# Designing a nanobody against a Sphingopyxis DUF3088 protein

The target was a DUF3088 domain-containing protein from Sphingopyxis.

Target sequence: MCMQPMLYLLKPADEDPPVVCPESALVEGLLVYYPAILDAVGVKRIGFARPRPDLVAALGEAYQGAPVLHFPKGAETPADAEATPEGERFLAGPDAIASYFASLGLAGRLAS

Starting nanobody, numbered sequentially along the chain: EVQLQESGGGLVQAGGSLRLSCAASGRTFSRYSYGWFRQAPGKEREFVAEILRDGSTTYYADSVKGRFTISRDNAKNTVYLQMNSLKPEDTAVYYCAAIDPYSGGVAYWGQGTQVTVSS

Computed backbone of the complex, before any changes:
């Protein structure tokens, strides 16, 4: 099973002081609380500044948002997964990603 | 909700210049970063430029660096793309985008304006 979903997270920007994506930081916190997630997904930590080459390669230039969970072709995806025009499936943002992990029993739910 | 309306497209000779405008509706202008994307026939939509909420931090695709300048006017709720030294390969429909400043995802797209650069 080499075809895991890939979780993309933003590193702090190289600024002085650094700029942080709060949504990526939230998902990083889930990985700290629930390290078993790392057995189910790959993780790529990418640069804050656009363009974001790894997301461009995965989802296309119009889909460079993070945090994002990208599913491999042919994988079963949750009903709320979005699709690019080229058929790539993904979950965008911490709420969708956290709910997915919770549905698999890998994490707790985000407080509402 | 944001509504985006592009203008300023048209036909221009290679080496020429155009300035695109994007008017954003409502009082939510300051909530977003703004960007320009373009799509040529038969090609995927590609990133051109982005300006962050601070109005000074900008990002550009390598293909347009040094030729294009993005700016924003908070008083007019308008984003601009100054396109200089235009080439036939710049021919495309240009889309304005309101971009989530935290994630970098596009929240809203404009309807697009055609730019045609003749040789």
């Amino acid at each position: 099973m080499c075809m895991q979903p890939m979780l993309y997270l933003l590193k702090p920007a190289d600024e002085d002081p650094p700029v942080v994506c709060p949504e990526s930081a939230l998902v990083e916190g889930l990985l700290v609380y629930y390290p078993a997630i790392l057995d189910a997904v790959g993780v790529k930590r990418i640069g804050f500044a656009r363009p974001r080459p790894d997301l461009v390669a995965a989802l296309g230039e119009a889909y460079q948002g993070a945090p994002v969970l990208h599913f491999p072709k042919g994988a079963e995806t949750p009903a709320d997964a979005e699709a690019t025009p080229e058929g790539e499936r993904f979950l965008a943002g911490p709420d969708a990603i956290a709910s997915y992990f919770a549905s698999l029993g890998l994490a707790g739910r985000l407080a509402s | 909700e944001v509504q985006l309306q592009e203008s300023g497209g048209g036909l221009v000779q290679a080496g020429g210049s155009l300035r695109l405008s994007c008017a954003a509706s409502g009082r939510t202008f300051s909530r977003y970063s703004y960007g320009w994307f373009r799509q040529a026939p038969g090609k995927e939509r590609e990133f051109v430029a982005e300006i962050l909420r601070d109005g000074s931090t900008t990002y550009y695709a390598d293909s347009v660096k040094g030729r294009f300048t993005i700016s924003r006017d908070n008083a007019k709720n308008t984003v601009y793309l100054q396109m200089n030294s235009l080439k036939p390969e710049d021919t495309a429909v240009y889309y304005c985008a309101a971009i989530d400043p935290y994630s970098g995802g596009v929240a809203y797209w404009g309807q697009g304006t055609q730019v045609t650069v003749s040789s």

Every structure and outcome here was computed, and none was confirmed by experiment.

1. The likely effect of P101G/S103T/G105S was much weaker predicted binding than the starting design. In the binder's CDR3 loop, S103 had made backbone hydrogen bonds with target R52 and A66, while P101 and G105 had grazed target F48 and G65, respectively. The mutant could not be placed reliably, perhaps because the proline and glycine swaps altered the loop's shape. The starting design remained the incumbent.

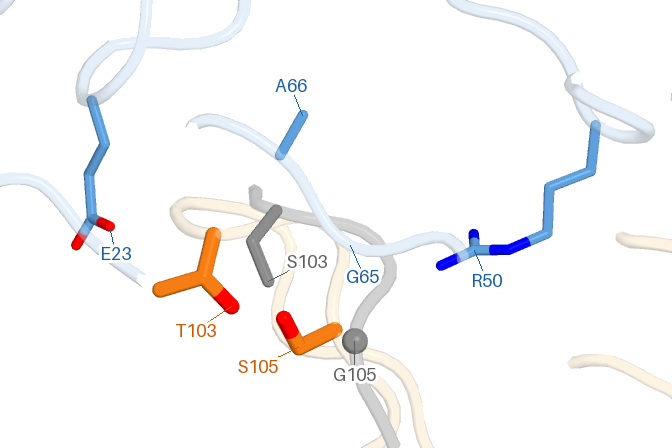
S103T and G105S, with old side chains in gray, new ones in orange, and target E23, R50, G65 and A66 in blue. Here and below, any dashes link polar atoms that lie close in one sampled model; the text counts only contacts that most of the models share.

2. Y59S/G104P/G105L was tried next, and modelled binding dropped sharply. Binder Y59, in CDR2, had rested against target A49 and R50, and G104 had made a backbone hydrogen bond to that same arginine. No dependable pose emerged. Serine lacks tyrosine's broad ring and proline restricts the backbone, so either contact may have suffered.

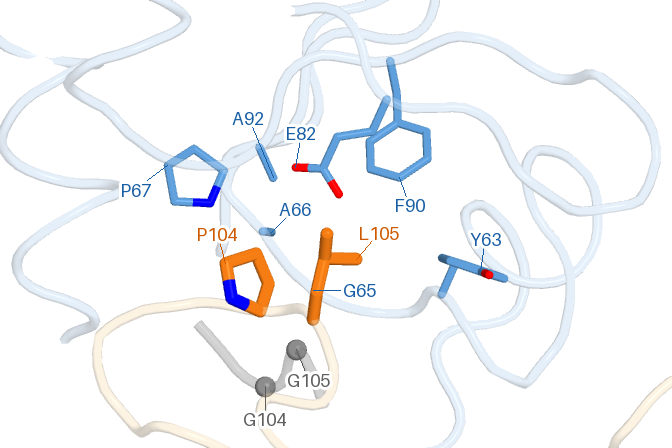
G104P and G105L laid onto the incumbent's pose, near target Y63, G65, A66 and F90.

3. The mutant G104R/G105A/V106I was predicted to be strongly affinity-reducing. The original stretch had hydrogen-bonded to target R50 and brushed target G65 and A62. The new contacts were uncertain, but an arginine at binder position 104 would bring bulk and positive charge toward target R50, plausibly a poor match.

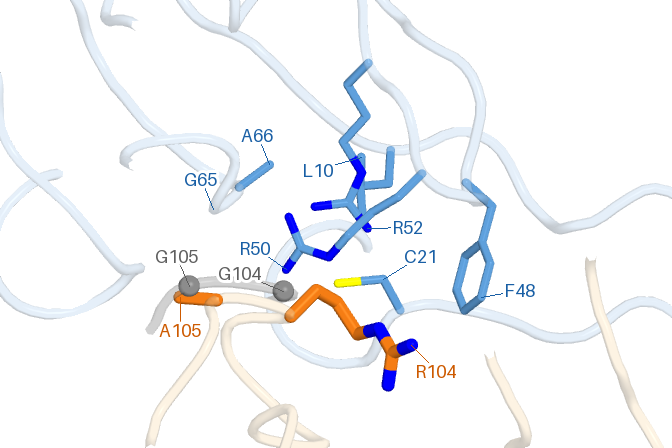
G104R and G105A, with target F48, R50, R52 and G65.

4. Predicted binding with Y102F/G104Y/G105K worsened greatly. Binder Y102, which had leaned on target P22, lost only its hydroxyl, whereas both glycines acquired large side chains. Crowding near target R50 and G65 was a possible cause, though there was no trustworthy complex to check.

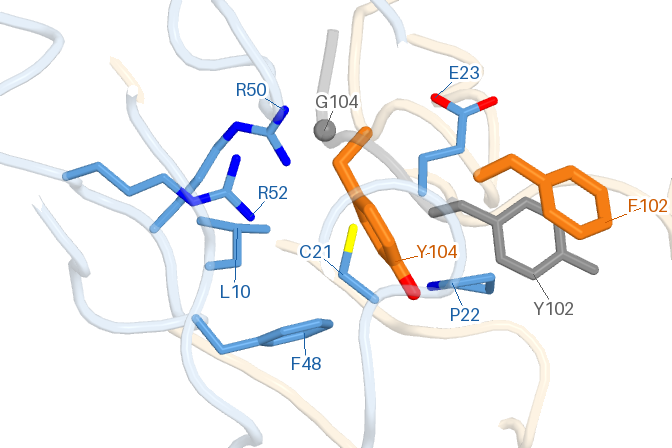
G104Y and Y102F, with target P22, E23, F48 and R50.

5. The expected effect of S103A/G104N was neither stronger nor weaker binding. Binder A103 made a backbone hydrogen bond to target E23, replacing those to target R52 and A66. N104 lost the bond to target R50 and only skimmed it, along with target Q64, G65 and A66. New packing may have compensated: binder L52 met target V19 and F48, and binder T57 met target E15. Glycine at 104 was thus replaceable in this setting, but the swaps were not kept.

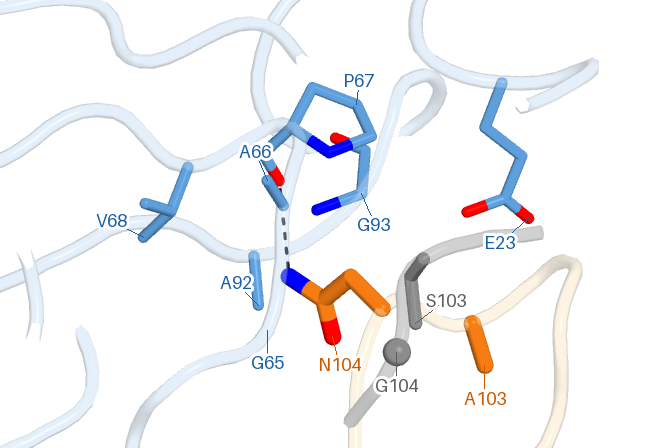
G104N and S103A, with the old binder laid onto the new pose, near target E23, G65 and A66.

6. When E50G/G104F was tried, computed binding fell steeply. Binder E50 had formed a salt bridge with target R50, the residue also held by G104's backbone. Removing the negative charge while adding a bulky ring may have disturbed both interactions, although the mutant's position was unresolved.

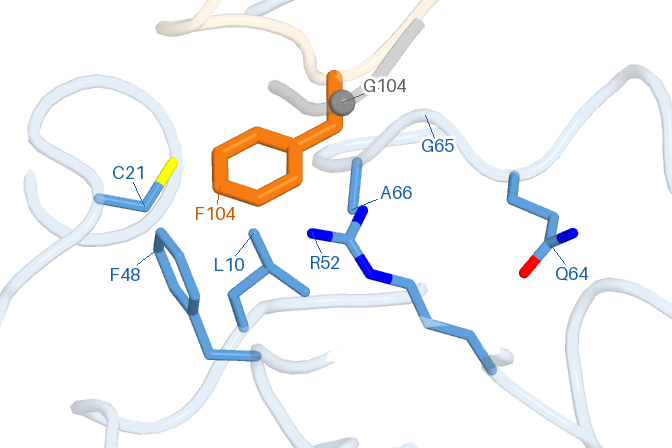
G104F laid onto the incumbent's pose, near target L10, C21, F48 and R52.

7. Y102W/G105S/V106Y was classed as a large loss of predicted affinity. These binder positions had packed against target P22 and lightly touched target G65 and A62. All three side chains grew, which might have strained the loop's fit, but without a credible pose the contacts offered no explanation.

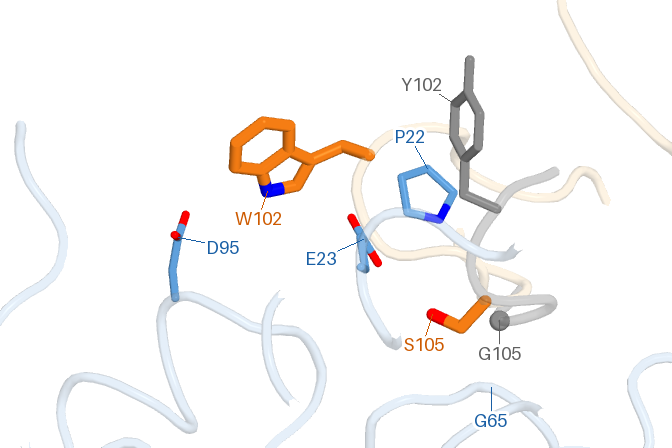
Y102W and G105S laid onto the incumbent's pose, near target P22, E23, G65 and D95.

8. Modelled binding with E50Q/I99V/G105V became much worse, leaving no reliable arrangement of the two proteins. Binder I99 and G105 had made only glancing contact with target R50 and G65. Glutamine keeps roughly glutamate's size but cannot form its salt bridge to target R50, making the lost charge a reasonable, unproven suspect.

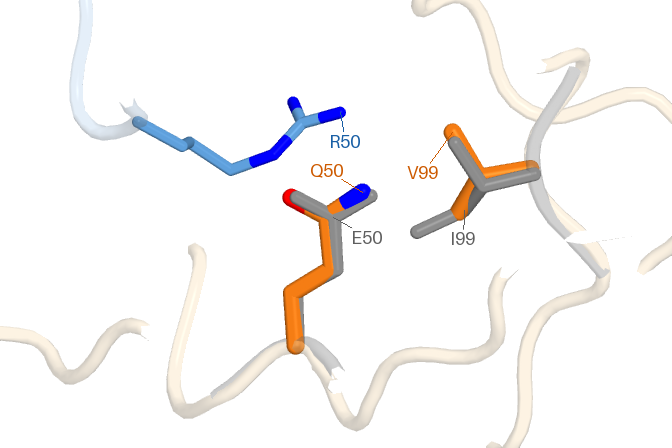
E50Q and I99V laid onto the incumbent's pose, beside target R50.

9. The predicted effect of Y59E/G105R was far weaker binding. The binder ring that had covered target A49 and R50 became a carboxylate, and the glycine beside target G65 became a long cation. The mutant found no convincing placement, possibly because it traded packing surface for charges that are costly to bury.

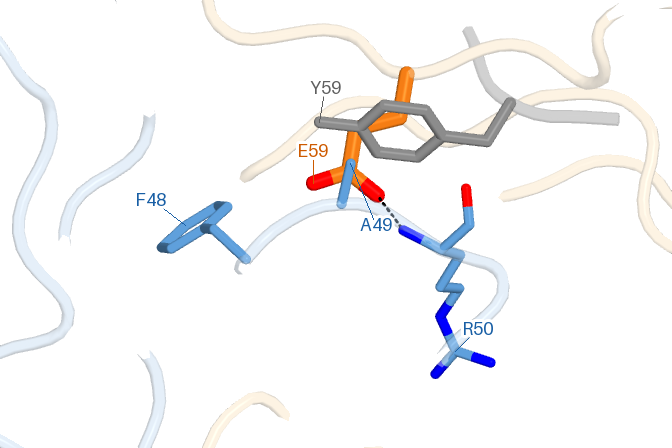
Y59E, with target F48, A49 and R50.

10. R31T/G105F was tried, and binding rose, according to the model. Binder position 31, in CDR1, had no consistent target contact before or after. Where G105 had merely grazed target G65, F105 packed against target G65, A66, P67, A92 and G93. Binder Y102 also gained contact with target V19. Small target residues can leave a surface open to a flat, nonpolar ring, so F105 was the likelier contributor, though the swaps were not tested separately. This mutant became the incumbent.

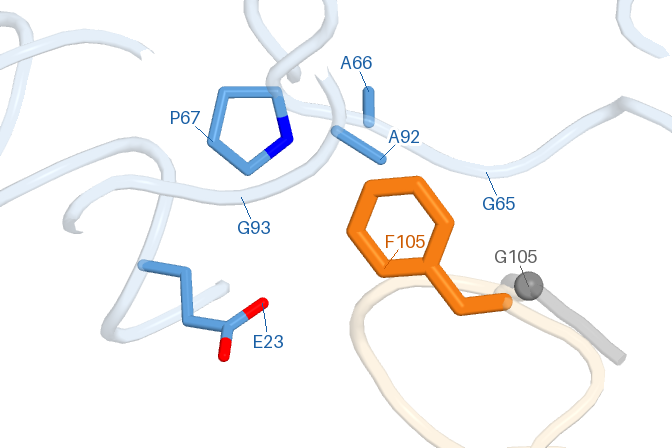
G105F, with target G65, A66, P67, A92 and G93.

11. The mutant T57S/Y102R/S103N was predicted to be strongly affinity-enhancing. Binder S57 lightly touched target E15 and V19, where threonine had made no lasting contact. R102 exchanged tyrosine's packing on target V19, P22 and F48 for slight contact with target E23, G93 and P94. N103 kept the backbone bond to target A66 but lost the one to target R52.
The pose also shifted. Binder F47 gained packing on target P51, binder L52 met target F48, and binder Y59 hydrogen-bonded to target E15. Binder F37 left target A62, and binder E44 moved away from the like-charged target E86. The benefit may have come from this overall reseating, and no single swap could be credited. All three were carried into the new incumbent.

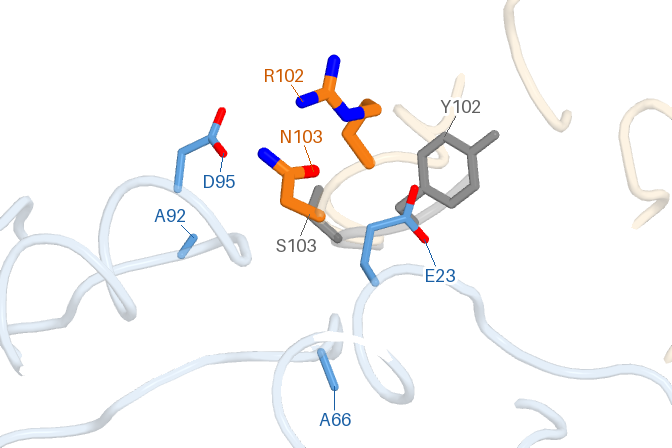
Y102R and S103N, with the old binder laid onto the new pose, near target E23, A66, A92 and D95.

12. Computed binding with E50S/G104A/F105L deteriorated badly. In the incumbent, E50 and G104 held target R50, while F105 now lay against target Y63, G65, F90 and A92. The mutant's contacts could not be established, but losing both a salt bridge and an aromatic ring probably undermined two anchors at once.

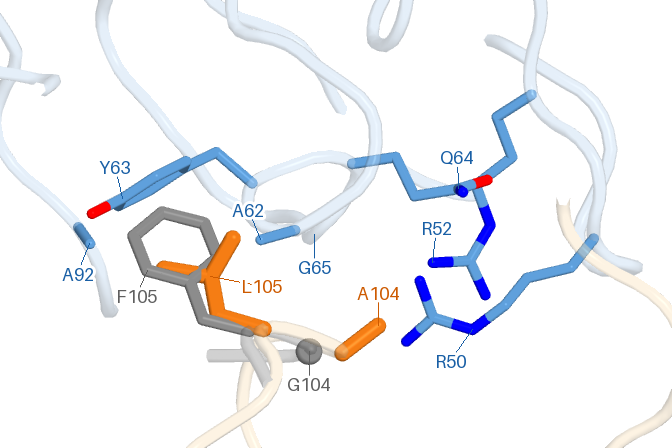
F105L and G104A laid onto the incumbent's pose, near target R50, Y63, G65 and A92.

13. E50Y/Y59N/I99Q was expected to make binding much weaker. Binder E50 and I99 had both pressed against target R50, and binder Y59 had spanned target E15, F48 and A49. No pose was dependable. The swaps removed the arginine's charge partner and put polar amides in two packing positions, any of which could have hurt.

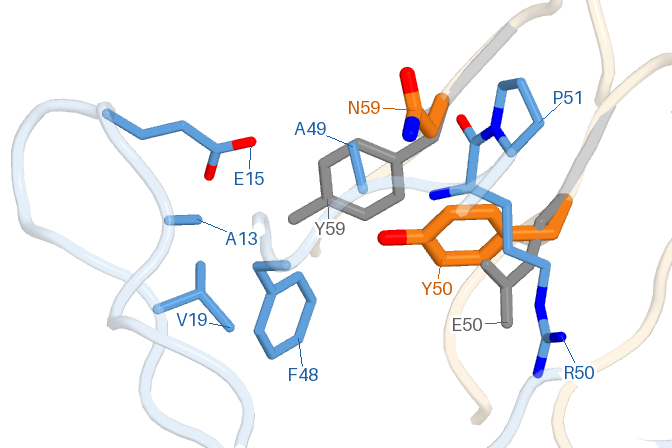
Y59N and E50Y laid onto the incumbent's pose, near target E15, F48, A49 and R50.

14. With Y59A/P101L/N103T, binding dropped a long way in the model. Binder A59 only brushed target A49 and R50, giving up tyrosine's packing and its hydrogen bond to target E15. L101 lost proline's faint contact with target E23, and T103 grazed target G65 and A66 without the backbone bond. Binder L52 also came off target F48. Together, these losses suggested that both CDR2 and CDR3 had loosened.

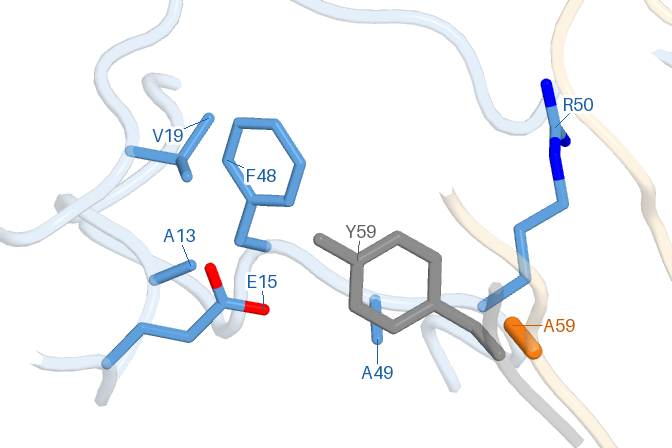
Y59A, with target E15, F48, A49 and R50.

15. R102Y/G104A/F105W came out as strongly affinity-reducing in the prediction. Binder Y102 replaced arginine's light contacts with packing on target P22 and E23 and a backbone bond to the latter. A104 kept the bond to target R50, and W105 added target V68 to phenylalanine's partners. Elsewhere, binder E50 and Y59 lost packing on target R50 and E15, respectively, and binder V106 lost its backbone bond with target A62. Binder E44 and E46 also approached target E86 and E61, setting like charges together. The local gains apparently came at the expense of the wider fit.

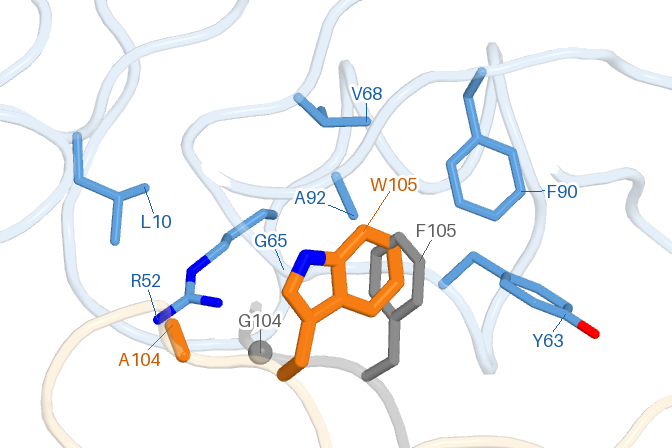
F105W and G104A, with target Y63, G65, V68, F90 and A92.

16. Predicted binding with Y59Q/I99D/P101R worsened severely. The swaps removed the binder's ring beside target E15, F48 and A49, its isoleucine against target R50, and its proline near target E23. Aspartate and arginine might look like good charge partners for those last two, but no credible complex formed. Lost packing or loop rigidity may have mattered more.

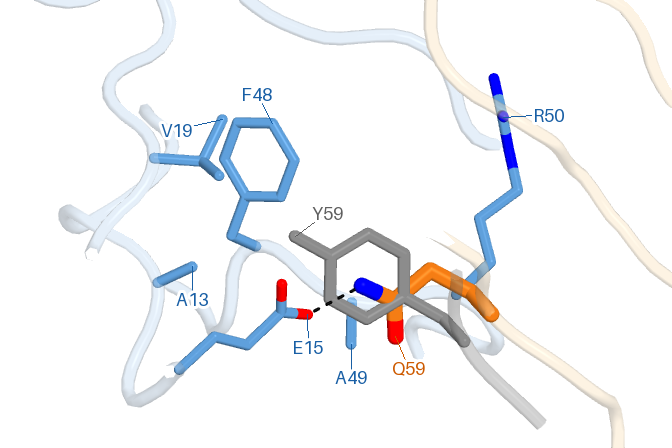
Y59Q, with target E15, V19, F48 and A49.

The best design was mutant 11, carrying R31T/T57S/Y102R/S103N/G105F. It was predicted to bind far better than the start, with moderate confidence in its interface.

Final sequence: EVQLQESGGGLVQAGGSLRLSCAASGRTFSTYSYGWFRQAPGKEREFVAEILRDGSSTYYADSVKGRFTISRDNAKNTVYLQMNSLKPEDTAVYYCAAIDPRNGFVAYWGQGTQVTVSS

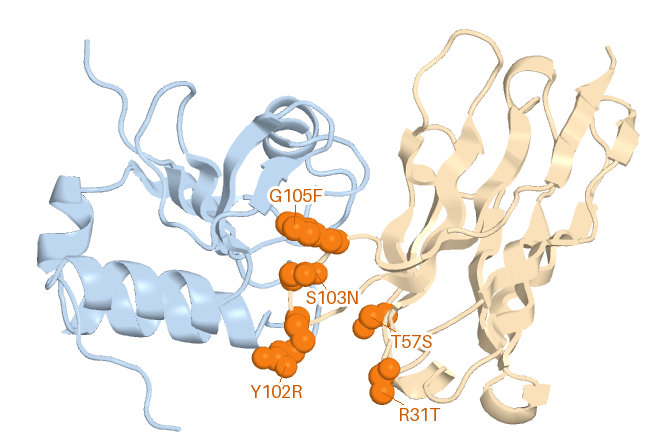
The final complex, with the target in pale blue, the binder in pale orange, and side chains that differ from the start as orange spheres.

The predictions favored a binder that surrounded target R50, using a negative charge at E50, nonpolar packing from F47 and I99, and a backbone bond from G104. They also favored two aromatic anchors: Y59 against target E15, F48 and A49, and F105 against target Y63, G65, F90 and A92. Binder N103 and V106 added backbone bonds to target A66 and A62, while binder L52 and W109 covered target F48 and A62.

Because every mutant combined swaps, the warnings were less specific. Every combination that replaced binder E50 or Y59 fared poorly, as did all that replaced G104 except S103A/G104N. At binder position 105, phenylalanine was the only replacement found in an improved design. The predictions also suggested keeping the binder's E44 and E46 away from the target's glutamates.